Designing a minibinder against a gamma-butyrobetaine hydroxylase-like domain

How can a helical binder grip a surface where acidic side chains and exposed backbone lie beside nonpolar groups? Covering the nonpolar groups is favorable, but polar atoms that lose their water need new partners. This was the problem posed by a site on a bacterial gamma-butyrobetaine hydroxylase-like N-terminal domain-containing protein.

Target sequence: MPLMPQKLDFINPFDFKILWNDSHESVYHSRNVRLECPCAKCVNEFTREKMLDPDSIAMDVHPIKLDYVGRYALLIKWSDSHDTGYYTFDHLRTLCECEHCKKPA

Starting minibinder, 78 residues: GEAEEEAFARRNLRSMSRIIRRLAKQYPREMRGLKREMEREMREFRRRGGKSKKKVKKFMRKMRAKIFKFMAKVKANQ

Co-folded model of the target and the binder:
């Protein structure tokens, strides 16, 4: 069964959570998700080197708008006007910051 | 440099102002006093010289703490 969000909830201006269709609940600090933007402006597609300077991103950067892209990704428009980030659901799941996902295996 | 520090300060203050505006729209009565307080503190901070990144980060942590406390309060009243 493909990974799909069932519910997305903003906990506070800095954090959000996703309930997935496998019943897992992912927790995210919005700035960390912004720093992991996979788009070509943020990541060199050939070297996979991050091109983004963390200090160019406000400490409290947050989503302004979320759009689903097909059945596989979110397009997030950020408070810094960055809007080229397509976060696949699989990628978002790897970014989960809940206590279970943060622990080493 | 000085230009980078000014850009860092401006970027963070603009971002916090956006959060305050969104919260005031979402919680107009509950946020009224805090919005006024935070806007006053932000105006005072903008007027000071010597806005190193360290000073900006410290100020932003103070502002974030006010928002965390506010959010805990409004969520507890659901």

All structures and binding outcomes described here came from computation, and none was measured.

The binder met the target with its first and third helices. Both reached the stretch from target Asp55 to His62 and the nonpolar rings of target Pro13 and Phe14. Each step applied substitutions to the best design so far, called the reference, which was initially the starting design.

Step 1 was G1S+N12L+I19F. Binder Gly1 had no lasting contact, Asn12 lay against target Ala58 and hydrogen-bonded to the Met59 backbone, and binder Ile19 sat among target Pro13, Phe14, Asp60 and His62. The variant scored far below the reference and could not be placed reliably on the target. Leucine cannot make asparagine's side-chain hydrogen bond, and phenylalanine may have crowded its neighbors.

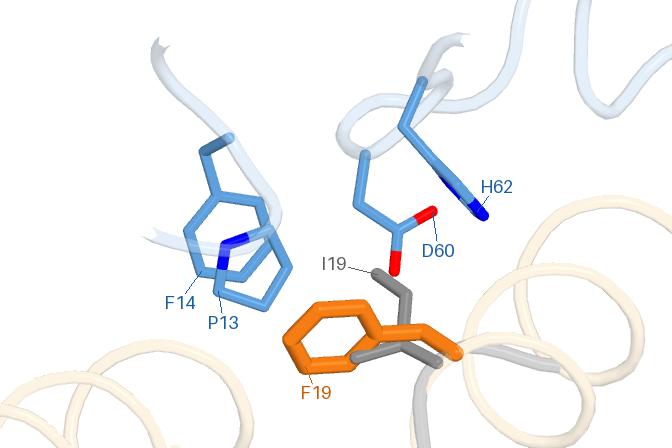
I19F overlaid on the reference pose near target Pro13, Phe14, Asp60 and His62, with the old side chain gray, the new one orange and target residues blue. Throughout, dashed lines are the polar contacts of just the one model drawn; the text follows the consensus of the predictions, so the two can differ.

In step 2, R18G+R61Y+F68P, binder Arg18 and Arg61 had only grazed target Ser79 and Met59, respectively, while binder Phe68 had rested on target Phe14. The combination was predicted to be harmless but offered no gain, so it was not kept. Tyr61 leaned on target Met59, Pro68 still met Phe14, and binder Lys75 gained a hydrogen bond to the target Ile11 backbone. Binder Leu23 and Met71 lost contact with target Pro13, so gains and losses may have cancelled.

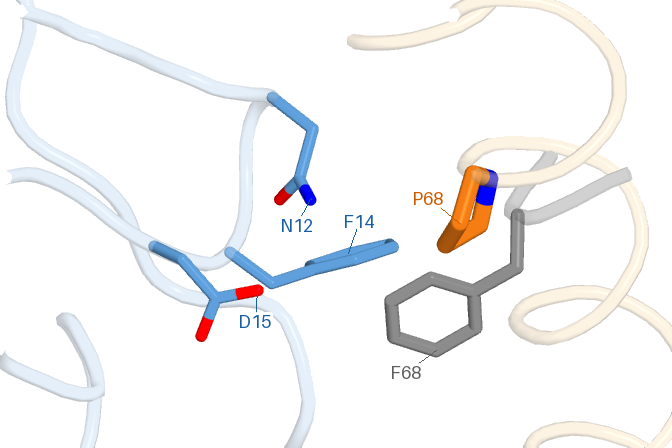
F68P beside target Asn12, Phe14 and Asp15.

Step 3, S15K+I67F+K75Y, replaced a serine hydrogen-bonded to target Asp60, an isoleucine covering Pro13 and Phe14, and a lysine brushing Phe10 and Ile11. Predicted affinity was much lower, and no dependable complex emerged. Although lysine complements aspartate in charge, it may have been too long for the space that serine occupied.

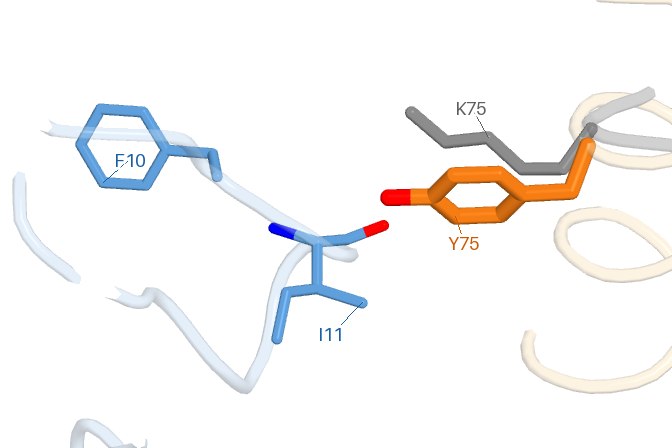
K75Y overlaid on the reference pose near target Phe10 and Ile11.

Step 4 introduced F8K+R11N+R18H. Besides the peripheral Arg18, it changed binder Phe8, which lay against target Asp55, and binder Arg11, which hydrogen-bonded to the backbone of target Asp55 and Ser56 and touched Ser56 and Ala58. This was a far poorer predicted binder, with an uncertain placement. Asparagine probably lacked the reach to replace arginine.

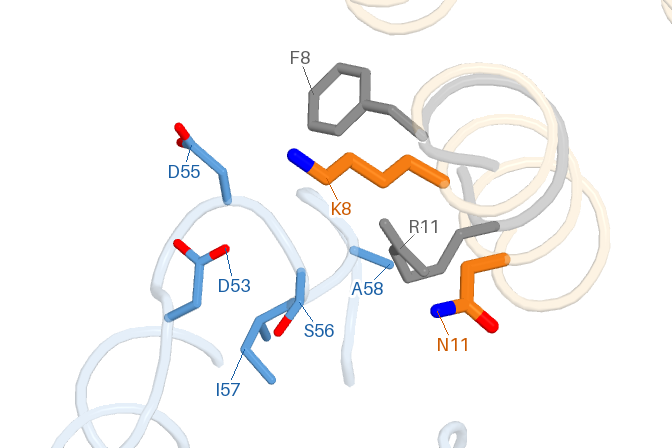
R11N and F8K with target Asp53, Asp55, Ser56 and Ala58.

Step 5, R11Q+R22K+R61A, altered the same backbone-binding Arg11, along with binder Arg22, at the edge of target His62, Pro63 and Ile64, and binder Arg61, near target Met59. It scored below the reference. Gln11 kept the bond to target Ser56 and the contact with Ala58 but lost the bond to Asp55, while the other new residues made no lasting contact. Binder Met60 gained contact with target Asp60, but binder Glu4 approached target Asp53. That repulsion and the missing bond could explain the decline.

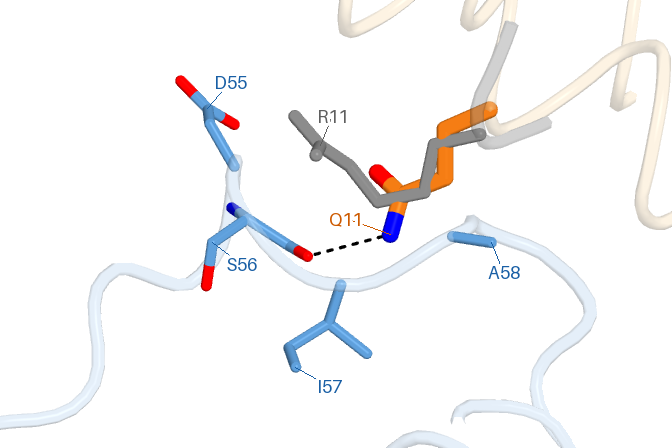
R11Q beside target Asp55, Ser56, Ile57 and Ala58.

Step 6 was N12Y+I19W, replacing the asparagine bonded to the target Met59 backbone and the isoleucine between target Phe14 and His62. The pair was expected to hurt greatly, and the binding geometry was unresolved. Large rings may not have fitted where the first helix approached the target.

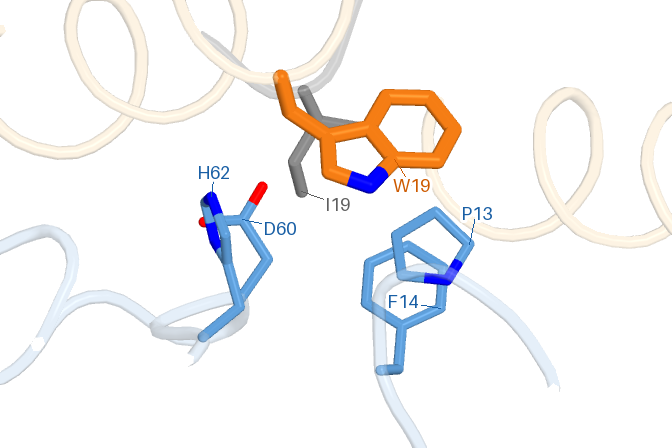
I19W overlaid on the reference pose among target Pro13, Phe14, Asp60 and His62.

In step 7, K57E+R64Q, the original third-helix residues had rested on target Met59 and Phe14, respectively. Predicted affinity was far lower, with no trustworthy arrangement of the chains. Removing positive charges and adding a negative one plausibly disfavored an approach to this acidic site.

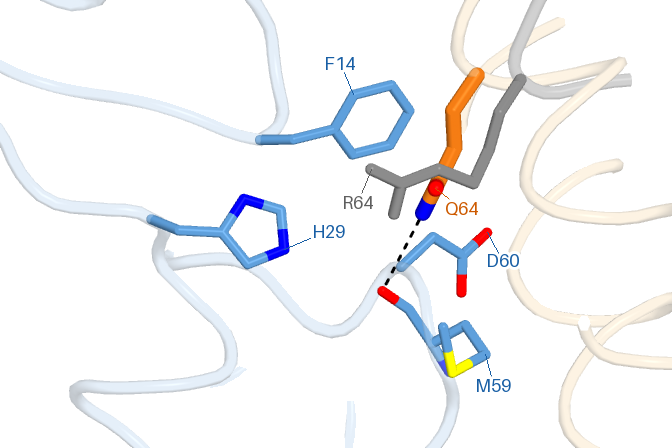
R64Q with target Phe14, His29, Met59 and Asp60.

Step 8, R22Y+K53Y, exchanged the arginine skirting target His62 and a lysine that formed a salt bridge with target Asp55. The result was a poorer predicted binder. Tyr22 found no regular partner, and Tyr53 lay against Asp55, suggesting that neutral contact did not make up for the lost charge pair.

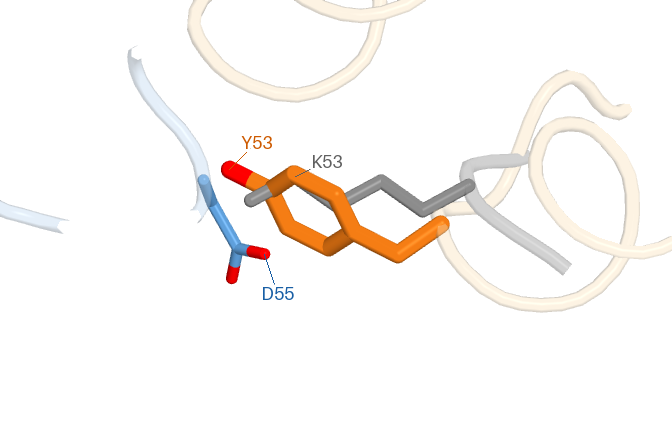
K53Y next to target Asp55.

Step 9 combined R11N+N12V+L23I. Binder Arg11 and Asn12 had bonded to the target backbone, and binder Leu23 had touched target Pro13. The design scored far below the reference and had no convincing position. Lost hydrogen bonds were a likely cause, although valine and isoleucine also branch close to the backbone, which can hinder helix packing.

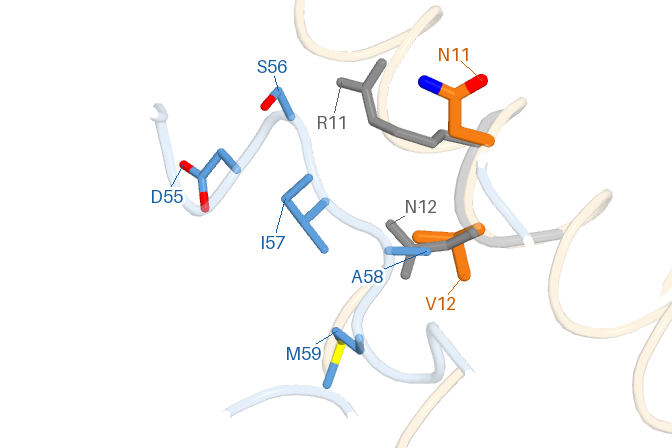
R11N and N12V overlaid on the reference pose along target Asp55 to Met59.

Step 10, R11Y+R64V, removed the arginines that met the target's Asp55 and Ser56 backbone and its Phe14 ring. It was predicted to be very harmful. No reliable contacts could be assigned, but the loss of long, flexible, positive side chains may have mattered.

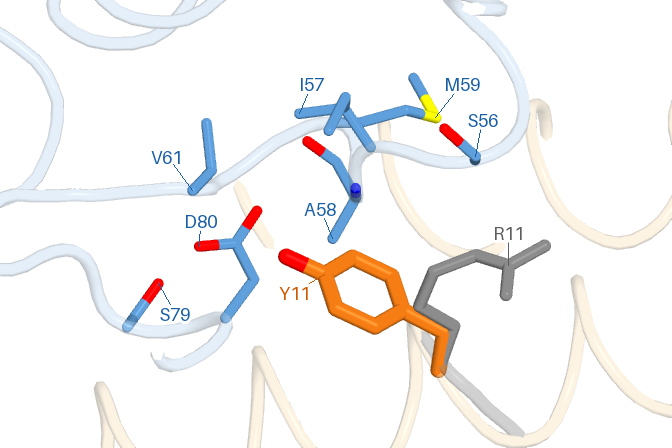
R11Y overlaid on the reference pose near target Ser56, Ala58, Met59, Ser79 and Asp80.

Step 11 made R22D+I67R, at the fringe of target His62 and over target Pro13 and Phe14, respectively. Predicted affinity was much lower, and the complex was poorly defined. Arginine probably suited the nonpolar rings badly, and aspartate added negative charge near an acidic surface.

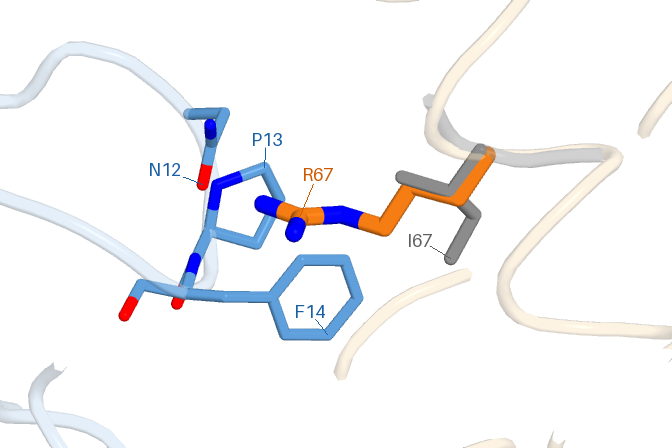
I67R overlaid on the reference pose beside target Asn12, Pro13 and Phe14.

Step 12, N12E+M60L, changed binder residues that held target Met59 by its backbone and by packing, respectively. It was expected to hurt severely, and no credible binding mode appeared. Unlike asparagine, a charged glutamate side chain cannot donate a hydrogen bond, and it might also have repelled target Asp60.

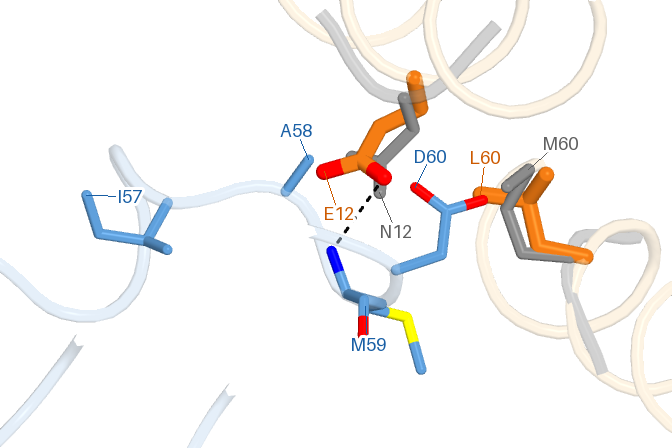
N12E and M60L with target Ile57, Ala58, Met59 and Asp60.

Step 13 was R18K+L23F+K75L. Binder Leu23 had contacted target Pro13, whereas the other two had only skimmed the target, at Ser79 and at Phe10 and Ile11. The variant scored far below the reference, without a secure placement. These modest original contacts did not readily explain so large a drop.

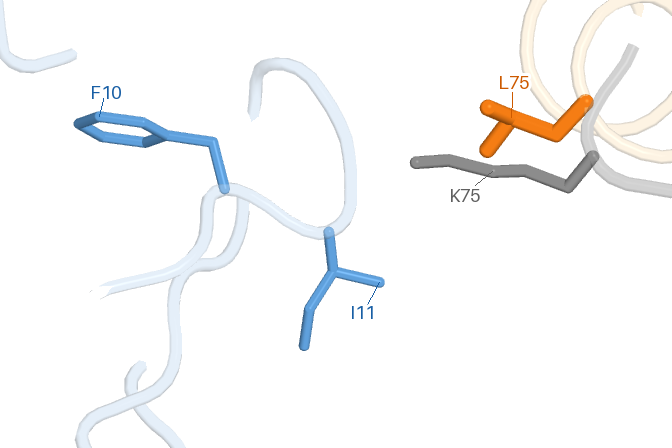
K75L overlaid on the reference pose by target Phe10 and Ile11.

Step 14, I19L+R22Q, returned to the isoleucine amid target Pro13, Phe14, Asp60 and His62 and to the arginine at the edge of His62. Predicted affinity was much higher, and this design became the reference. Leu19 kept the same neighbors, and Gln22 hydrogen-bonded to target His62. Binder Met16 and Met60 settled against target Asp60, while binder Leu23 left Pro13. Leucine branches farther from the backbone than isoleucine and may have seated the helix better, but its effect could not be separated from glutamine's.

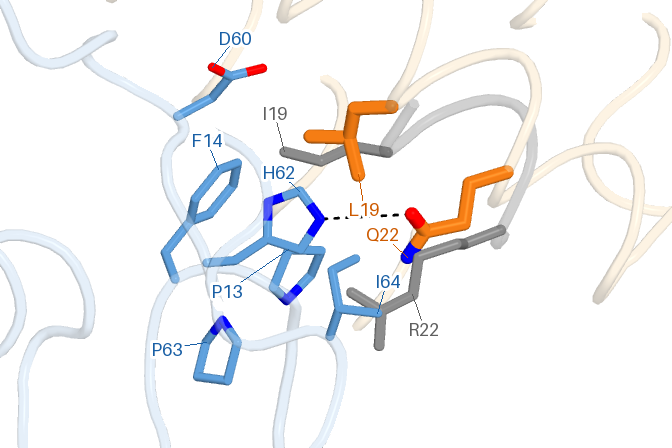
I19L and R22Q with target Pro13, Phe14, Asp60, His62, Pro63 and Ile64.

Step 15 applied R11T+K57A to this reference, in which binder Arg11 still bonded to the target backbone and binder Lys57 both touched target Met59 and formed a salt bridge with Asp55. The pair was predicted to be harmful. Thr11 touched target Ala58 and Ala57 touched Met59, but their predecessors' polar interactions were gone, as was some packing at target Asn12 and Pro13. These losses apparently outweighed new contacts from binder Arg64 to target Met59 and Asp60.

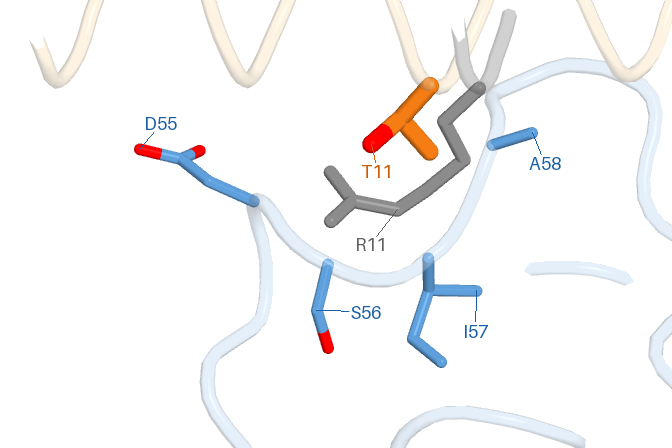
R11T beside target Asp55, Ser56, Ile57 and Ala58.

Step 16, F8W+K57R+I67V, made conservative swaps of the phenylalanine on target Asp55, the lysine paired with that aspartate, and the isoleucine over target Pro13 and Phe14. It gave a much poorer predicted binder. Trp8 additionally reached target Met59, and Val67 retained its partners, but Arg57 made no salt bridge and binder Lys53 no longer packed against target Asp55. A disturbed fit around that aspartate was one possible cause.

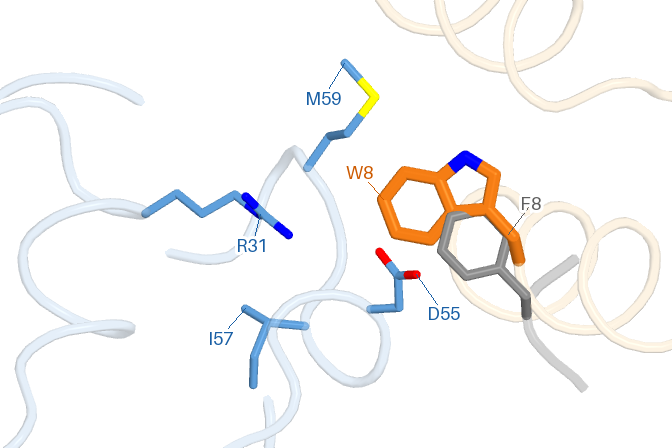
F8W with target Arg31, Asp55, Ile57 and Met59.

In step 17, R21K+S52T+F68M, binder Arg21 and Ser52 had no persistent target contacts, and Phe68 by then only brushed target Asn12, Phe14 and Asp15. The variant scored above the reference and replaced it, carrying all three substitutions forward. Met68 rested on target Phe14, and binder Arg64 gained a hydrogen bond to the target Met59 backbone. Lys21 and Thr52 remained unengaged, so a better fit by flexible methionine was a plausible explanation, though it was not tested alone.

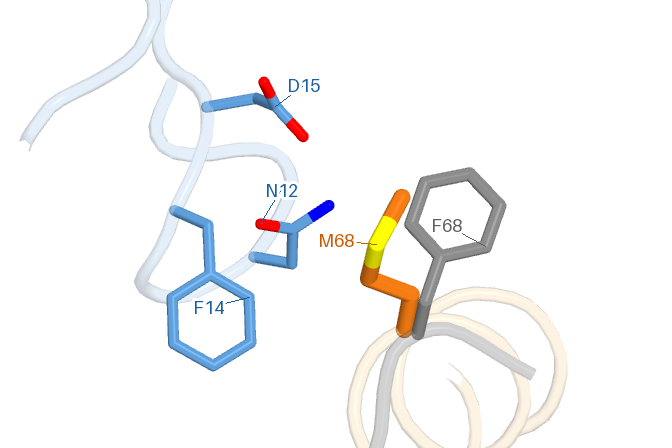
F68M beside target Asn12, Phe14 and Asp15.

Step 18 was L19V+Q22Y+R61K. Binder Leu19 had contacted target Pro13, Phe14, Asp60 and His62. In this reference, binder Gln22 only grazed target His62 and Ile64, as binder Arg61 did Met59. Predicted affinity was far lower. Val19 lost Phe14 and His62, Tyr22 had no stable partner, binder Met16 and Met60 stopped packing against target Asp60, and binder Lys75 lost a bond to the target Phe10 backbone. Gains elsewhere, including Lys61 against target Met59, did not compensate, perhaps because valine left a central space underfilled.

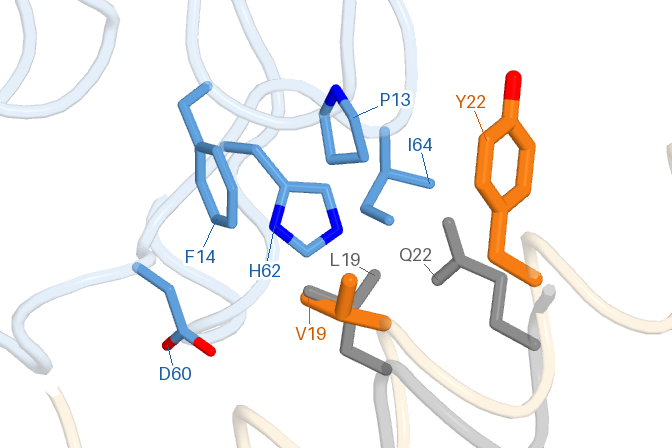
L19V and Q22Y with target Pro13, Phe14, Asp60, His62 and Ile64.

The best design overall came from step 17 and carried I19L+R21K+R22Q+S52T+F68M. It was a far better predicted binder than the start, with a confidently modelled interface.

Final sequence: GEAEEEAFARRNLRSMSRLIKQLAKQYPREMRGLKREMEREMREFRRRGGKTKKKVKKFMRKMRAKIMKFMAKVKANQ

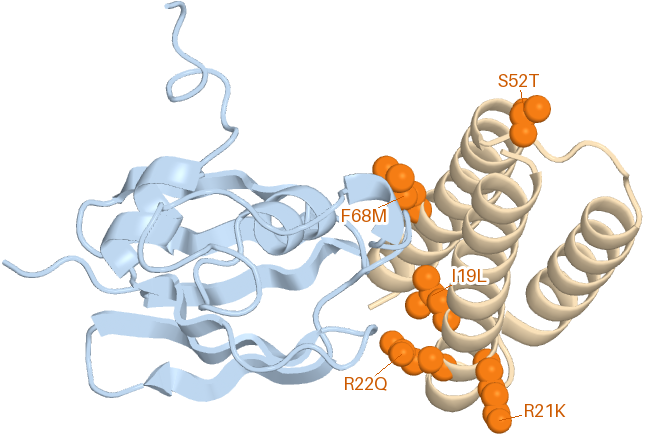
The final complex, with the target pale blue, the binder pale orange and side chains that differ from the start as orange spheres.

On the binder's first helix, the predictions favored leucine at position 19, among target Pro13, Phe14, Asp60 and His62, together with glutamine at 22, although its bond to His62 did not persist. They also favored retaining binder Arg11 and Asn12 for hydrogen bonds to the target backbone, a small polar Ser15 for target Asp60, and Phe8 against target Asp55. On the third helix, the preferred design kept positive residues at 53, 57 and 64, Met60 against target Met59 and Asp60, and nonpolar Ile67 and Met68 over target Phe14.

Because substitutions came in groups, these individual preferences remained inferences. The predictions argued against aromatic or undersized residues at binder position 19, replacing the backbone-binding side chains at 11 and 12, putting a charge at 67, and adding acidic residues or stripping positive ones near the target's aspartates.